# Nanobody substitutions against a universal stress protein

The target is a universal stress protein from a Zetaproteobacteria bacterium.

Target sequence: MWSATRPARCSPSVRRDSSAACKKAPALVRRKHRVRPRGAGGGEMKRSAKPKAFAGYRRILWPTDLSRLARVALPHALQLAAGRQGELVIVHVLPTVAAYLAPEIAGLPWAQIDRANWVIGKRKLDRMTKAIKAAYPELQVHNVVAKGVVAEEVLRVARRLRCGLIVLATHGRTGLKHVLMGSVAENVVRRAPCPVLIVRPRGYKSRG

Starting nanobody (VHH), numbered sequentially along the chain: EVQLVESGGGLVQAGGSLRLSCVASGIDISDHLLAWYRQPPGNERDWVATILEEVLFYADSVKGRFTVSRDNAKNTLYLQMNSLEPEDTATYYCWDKQEQIWGQGTLVTVSS

All structures and changes in binding described here are computed predictions, and none has been confirmed by experiment.

## 1. E53L+E54R

The E53L+E54R mutant ranks far lower than the starting design, which remains the incumbent. In the binder's CDR2, E53 lies against target I120 and forms a salt bridge with target K124, while E54 pairs with target R123. The mutant has no reliable predicted pose. Removing two negative charges and adding a positive one beside these basic residues plausibly turns attraction into repulsion.

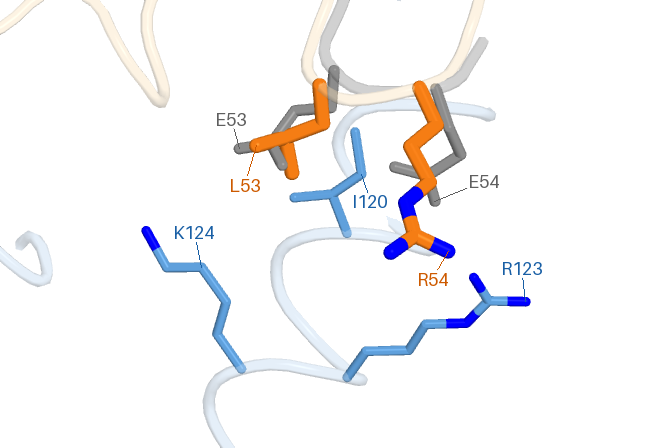
E53L+E54R near target I120, R123 and K124, with old side chains in gray, new ones in orange and target residues in blue. Throughout, dashed lines are the polar contacts of just the one model drawn; the text follows the consensus of the predictions, so the two can differ.

## 2. L52F+F57V

Predicted affinity decreases sharply with L52F+F57V. In the incumbent's CDR2, L52 touches target I120, and F57 covers target P109, Q112 and I113. The mutant cannot be placed with confidence. Both positions stay hydrophobic, so the problem may be shape, with one side chain growing as the other shrinks.

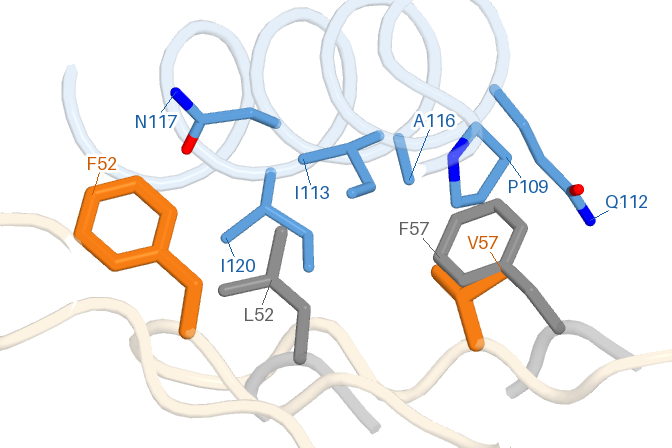
L52F+F57V with target P109, Q112, I113, A116, N117 and I120.

## 3. D31E+E99M

D31E+E99M ranks higher and becomes the incumbent. Neither original residue has a stable contact. In CDR1, E31 now reaches target S67, R68 and R173, forming a salt bridge with R68 and hydrogen bonds with the R68 backbone and, through its own backbone, with R173. In CDR3, M99 meets target L176.

Binder D28 also gains a salt bridge with target R68, and binder H32 engages target R173, although binder V55 leaves target A116. The longer acid, the new hydrophobic contact or both could account for the gain.

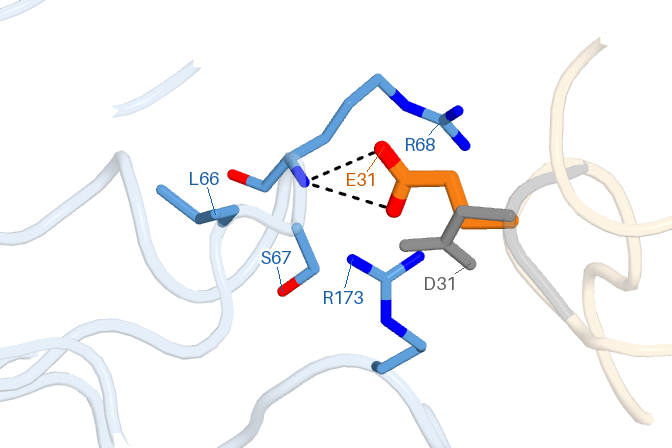
D31E near target S67, R68 and R173, with the old binder laid onto the new pose.

## 4. F57L

With F57L, predicted affinity increases, and the substitution is carried forward. Leucine keeps this CDR2 position's contacts with target P109 and Q112 but gives up I113. Binder V55 regains target A116, while binder K97 and W102 lose target W110 and E104, respectively. The smaller side chain may let the loop settle more comfortably against the target helix.

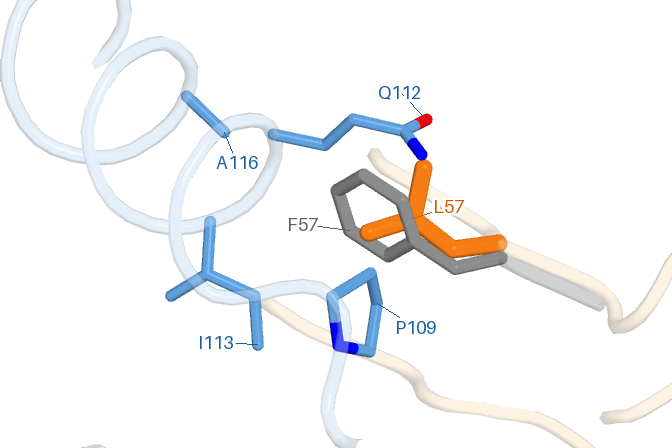
F57L with target P109, Q112, I113 and A116.

## 5. D28S+L57I

D28S+L57I ranks lower than the incumbent and is dropped. Serine at binder position 28 loses the salt bridge with target R68, and binder E31 loses contacts with target S67 and R68 while gaining a salt bridge with target K124. Binder I57 retains target P109 and Q112 and adds I113. The cost could lie in the rearranged CDR1 contacts or in the fit of isoleucine, which branches closer to the backbone than leucine.

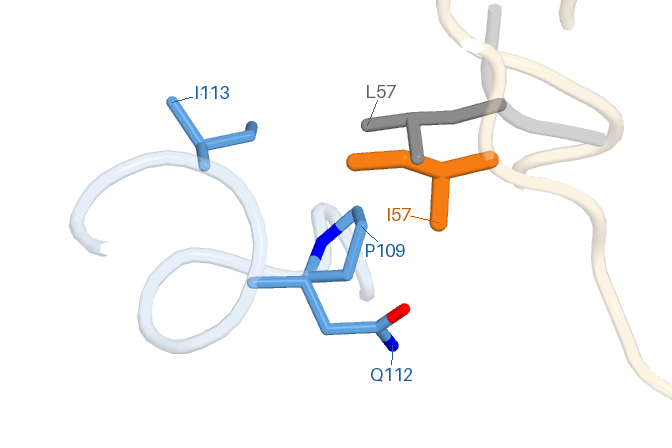
L57I beside target P109, Q112 and I113.

## 6. I27V+L52S

Predicted affinity increases for I27V+L52S, the new incumbent. In CDR1, I27 rests on target T174, whereas V27 only grazes T174 and G175. In CDR2, S52 gives up leucine's contact with target I120.

The neighbors rearrange: binder E54 moves from target R123 to I120 and K124, binder E53 leaves target I120, and binder V55 shifts from target A116 to I113. The reduced contacts at the substituted positions do not explain the gain, though the repositioning of CDR2 might.

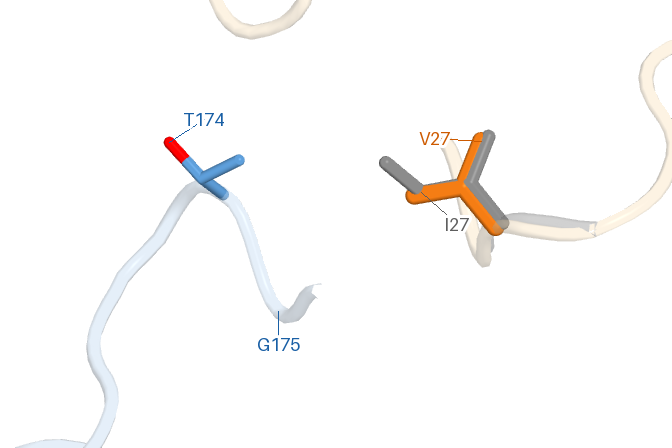
I27V near target T174 and G175, with the old binder laid onto the new pose.

## 7. E54Y+M99I

The E54Y+M99I mutant ranks higher, and both substitutions are kept. Binder Y54 gives up glutamate's salt bridge with target K124 but spreads across target A116, N117, I120 and K124. Binder I99 touches target L176, as methionine does. Framework Y37 gains a hydrogen bond to the backbone of target A106, and binder K97 meets target Y100. A broad ring lying along the helix is a plausible source of the gain, but the two substitutions are not tested separately.

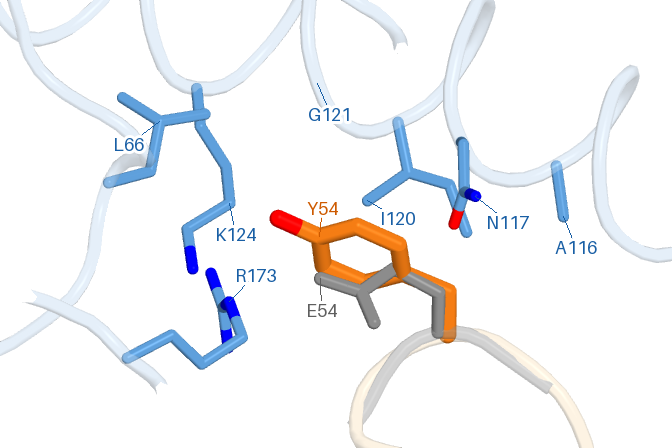
E54Y with target residues including A116, N117, I120 and K124.

## 8. Y54K+Q98R

Y54K+Q98R brings a large decrease in predicted affinity. In the incumbent, Y54 covers the target helix from A116 to K124, and Q98 in CDR3 lies against target R173 and T174. No dependable pose emerges for the mutant. Each substitution introduces a positive charge where a basic target residue was a partner, so repulsion may add to the loss of the ring.

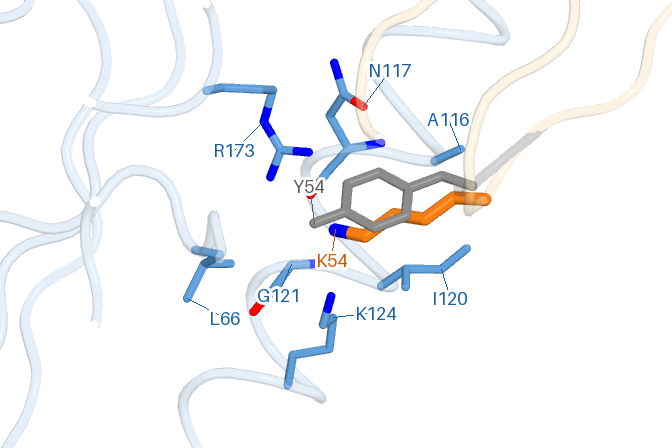
Y54K laid onto the earlier design's pose, near target A116, N117, I120 and K124.

## 9. A35G+W95E

A35G+W95E ranks much lower. Binder W95, in CDR3, sits against target I105 and L108, and A35, in CDR1, lightly brushes target L108. The mutant's placement is too uncertain to assign contacts. A charged glutamate is probably a poor replacement for tryptophan on this hydrophobic loop, and glycine may also loosen the binder's own structure.

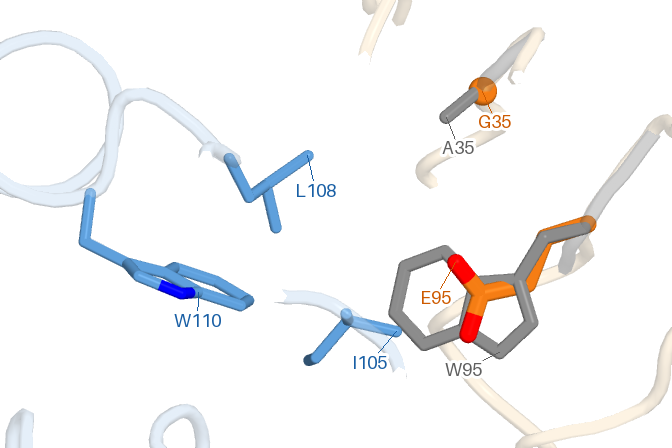
A35G+W95E laid onto the earlier design's pose, with target I105, L108 and W110.

## 10. K97F

On its own, K97F decreases predicted affinity greatly. Lysine at this CDR3 position touches target Y100, and phenylalanine keeps that contact while adding target L108 and W110. However, binder Y37 loses its hydrogen bond to the backbone of target A106. The rigid ring may displace the target loop, at a cost that the added hydrophobic contact does not repay.

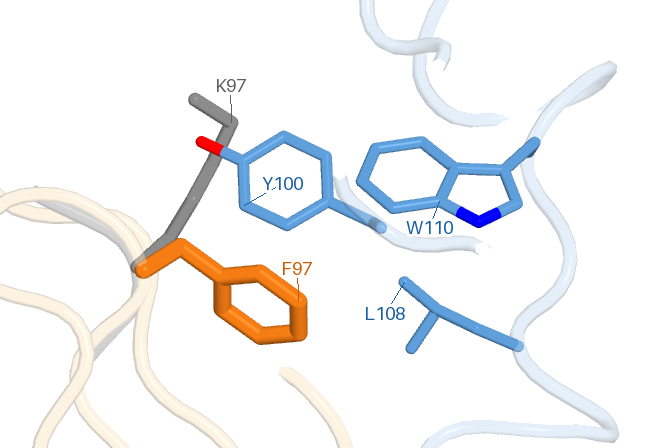
K97F among target Y100, L108 and W110.

## 11. Y54Q+K97W

Against the incumbent, Y54Q+K97W ranks far lower. Binder Q54 holds on to target A116 and I120 but loses N117 and K124. Binder W97 contacts target I105 in place of Y100, and the bond from binder Y37 to target A106 is again absent. Together with K97F, this suggests that aromatics suit position 97 poorly, although reduced coverage of the helix may contribute.

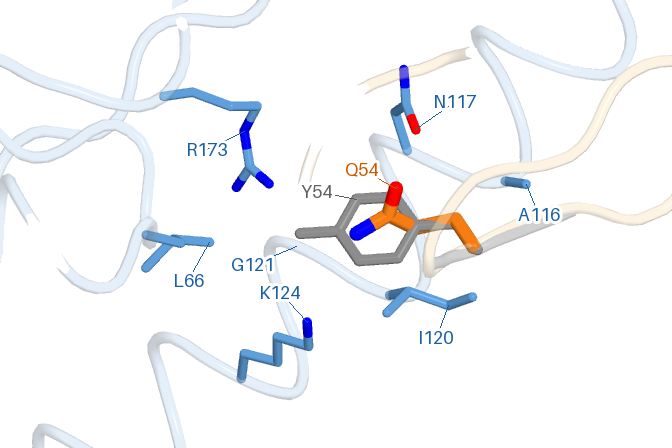
Y54Q with target residues including A116, N117, I120 and K124.

## 12. E31D+Q98E

Predicted affinity decreases steeply with E31D+Q98E. Binder D31 keeps the salt bridge and hydrogen bonds that glutamate makes but no longer packs against target R68. Binder E98 retains target R173 and loses T174, and binder Y37 loses its bond to target A106. Extra negative charge near these arginines appears insufficient by itself, and side-chain reach may matter as well.

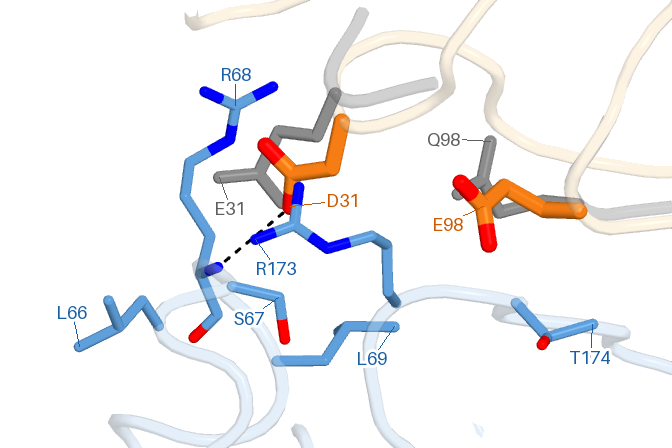
E31D+Q98E near target S67, R68, R173 and T174.

## 13. D28M

D28M ranks about level with the incumbent, which stays in place. Methionine removes this CDR1 position's salt bridge with target R68 and makes no lasting contact of its own. The bridge therefore seems dispensable, perhaps because binder E31 already pairs with the same arginine. By inference, its loss alone is unlikely to explain the D28S+L57I result.

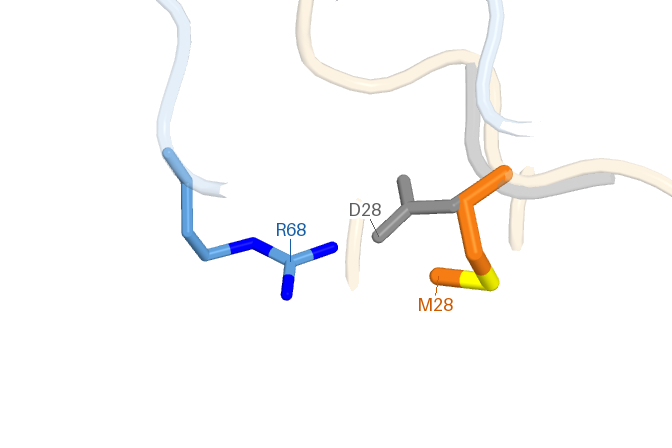
D28M beside target R68.

## 14. L57Y

The single substitution L57Y ranks far lower. Tyrosine keeps target P109 and Q112 and adds I113. Binder T50 gains target L108, but binder Y54 loses target A116. Phenylalanine, isoleucine and tyrosine at position 57 all reach target I113, and each occurs in a design that ranks below its leucine counterpart. Leucine's shape may best allow the rest of CDR2 to lie against the helix.

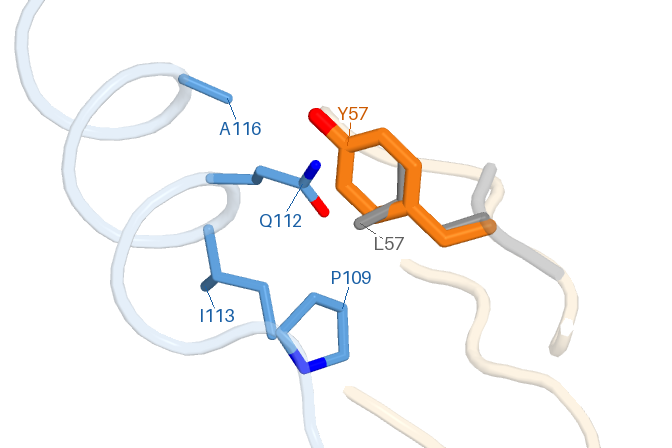
L57Y with target P109, Q112, I113 and A116.

## 15. H32L+Q98Y

For H32L+Q98Y, predicted affinity decreases by a wide margin. H32 in CDR1 lies against target R173 and T174 and hydrogen bonds to the backbone of both. Leucine's side chain cannot make those bonds and only skims the two residues. Binder Y98 keeps glutamine's partners, and binder I99 gains target T174, while binder Y37 and Y54 lose target A106 and A116, respectively. The missing histidine bonds are a likely factor, though not an isolated one.

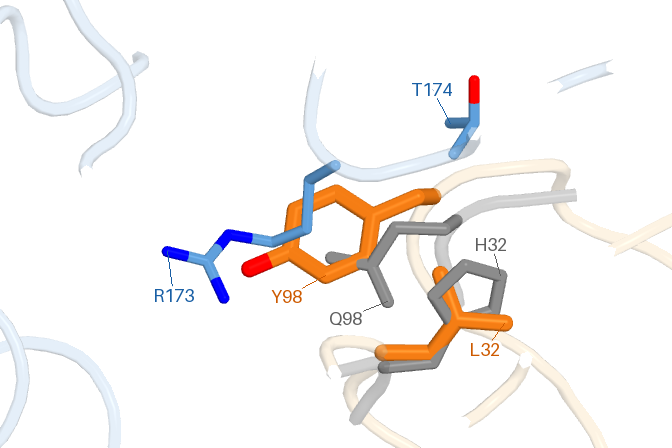
H32L+Q98Y beside target R173 and T174.

## 16. D28N+H32P

D28N+H32P ranks much lower than the incumbent. The substitutions remove the charge that pairs with target R68 and the histidine that bonds to target R173 and T174, and the mutant has no trustworthy pose. Because D28M is tolerated, suspicion falls mainly on proline, which could also distort the CDR1 backbone.

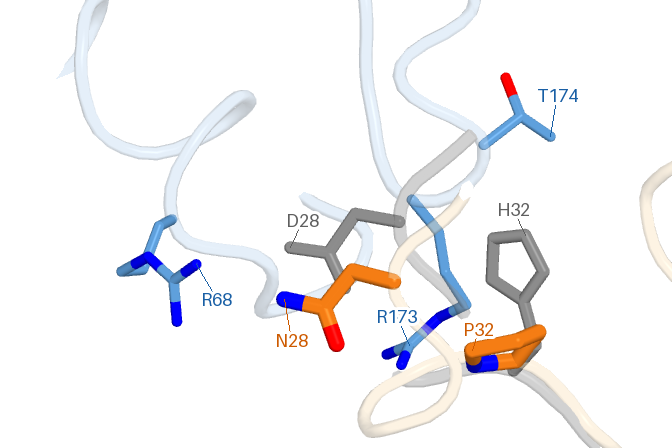
D28N+H32P with target R68, R173 and T174.

## 17. S30L+L33G

With S30L+L33G, predicted affinity decreases strongly. In CDR1, L30 makes fuller contact with target R68 than serine does, but G33 loses leucine's contact with target I113 and only brushes target W110. Binder Y37, Y54 and K97 also lose target A106, A116 and Y100, respectively. Glycine may leave a gap or add flexibility that unsettles the wider interface, though an effect of L30 cannot be excluded.

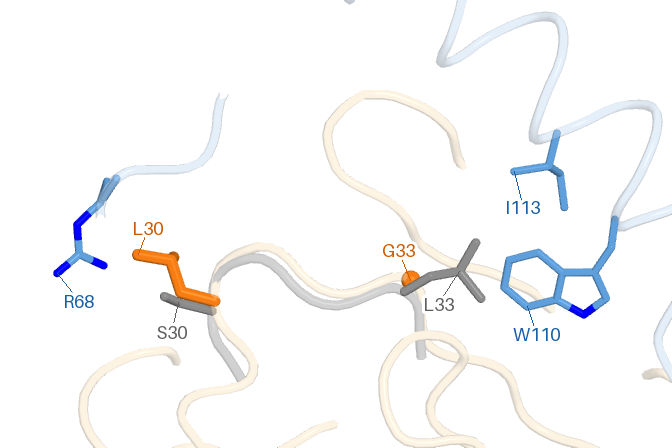
S30L+L33G with target R68, W110 and I113.

## Final design

The best design is mutant 7, which carries I27V+D31E+L52S+E54Y+F57L+E99I relative to the start. It ranks far higher than the starting design, and its interface is predicted with confidence.

Final sequence: EVQLVESGGGLVQAGGSLRLSCVASGVDISEHLLAWYRQPPGNERDWVATISEYVLLYADSVKGRFTVSRDNAKNTLYLQMNSLEPEDTATYYCWDKQIQIWGQGTLVTVSS

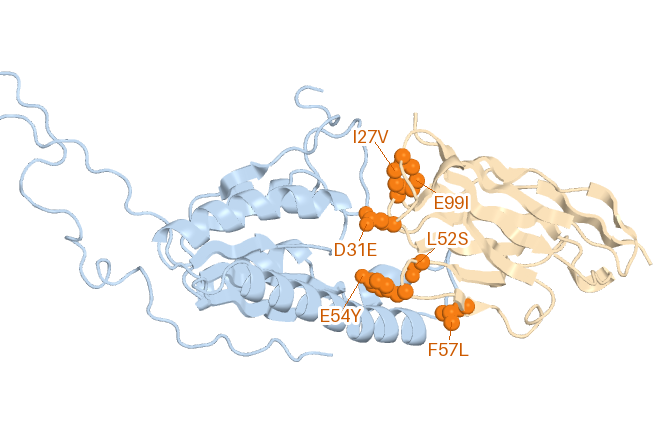
The whole final complex, with the target in pale blue, the binder in pale orange and side chains that differ from the start as orange spheres.

## What the predictions favor

Around target R68 and R173, the predictions favor acidic and hydrogen-bonding side chains: binder E31, H32, E53 and Q98. The acid at binder position 28 appears optional. Nearby, target L176 takes aliphatic partners, binder V27 and I99.

Along the target loop from I105 to P109, the favored design uses the aromatic binder residues Y37, W47, W95 and W102, with Y37 also bonding to the target backbone. On the adjoining target helix, it places a broad ring at binder position 54 and aliphatic side chains at 33, 55 and 57, with a small serine nearby at 52. Leucine at 57 is the only gain isolated by a single substitution.

The clearest things to avoid are aromatics at binder positions 57 and 97, which add contacts yet decrease predicted affinity. Paired substitutions also argue, less directly, against positive charge at 54 or 98, a shorter acid at 31, and removal of H32, L33 or W95 from the binder.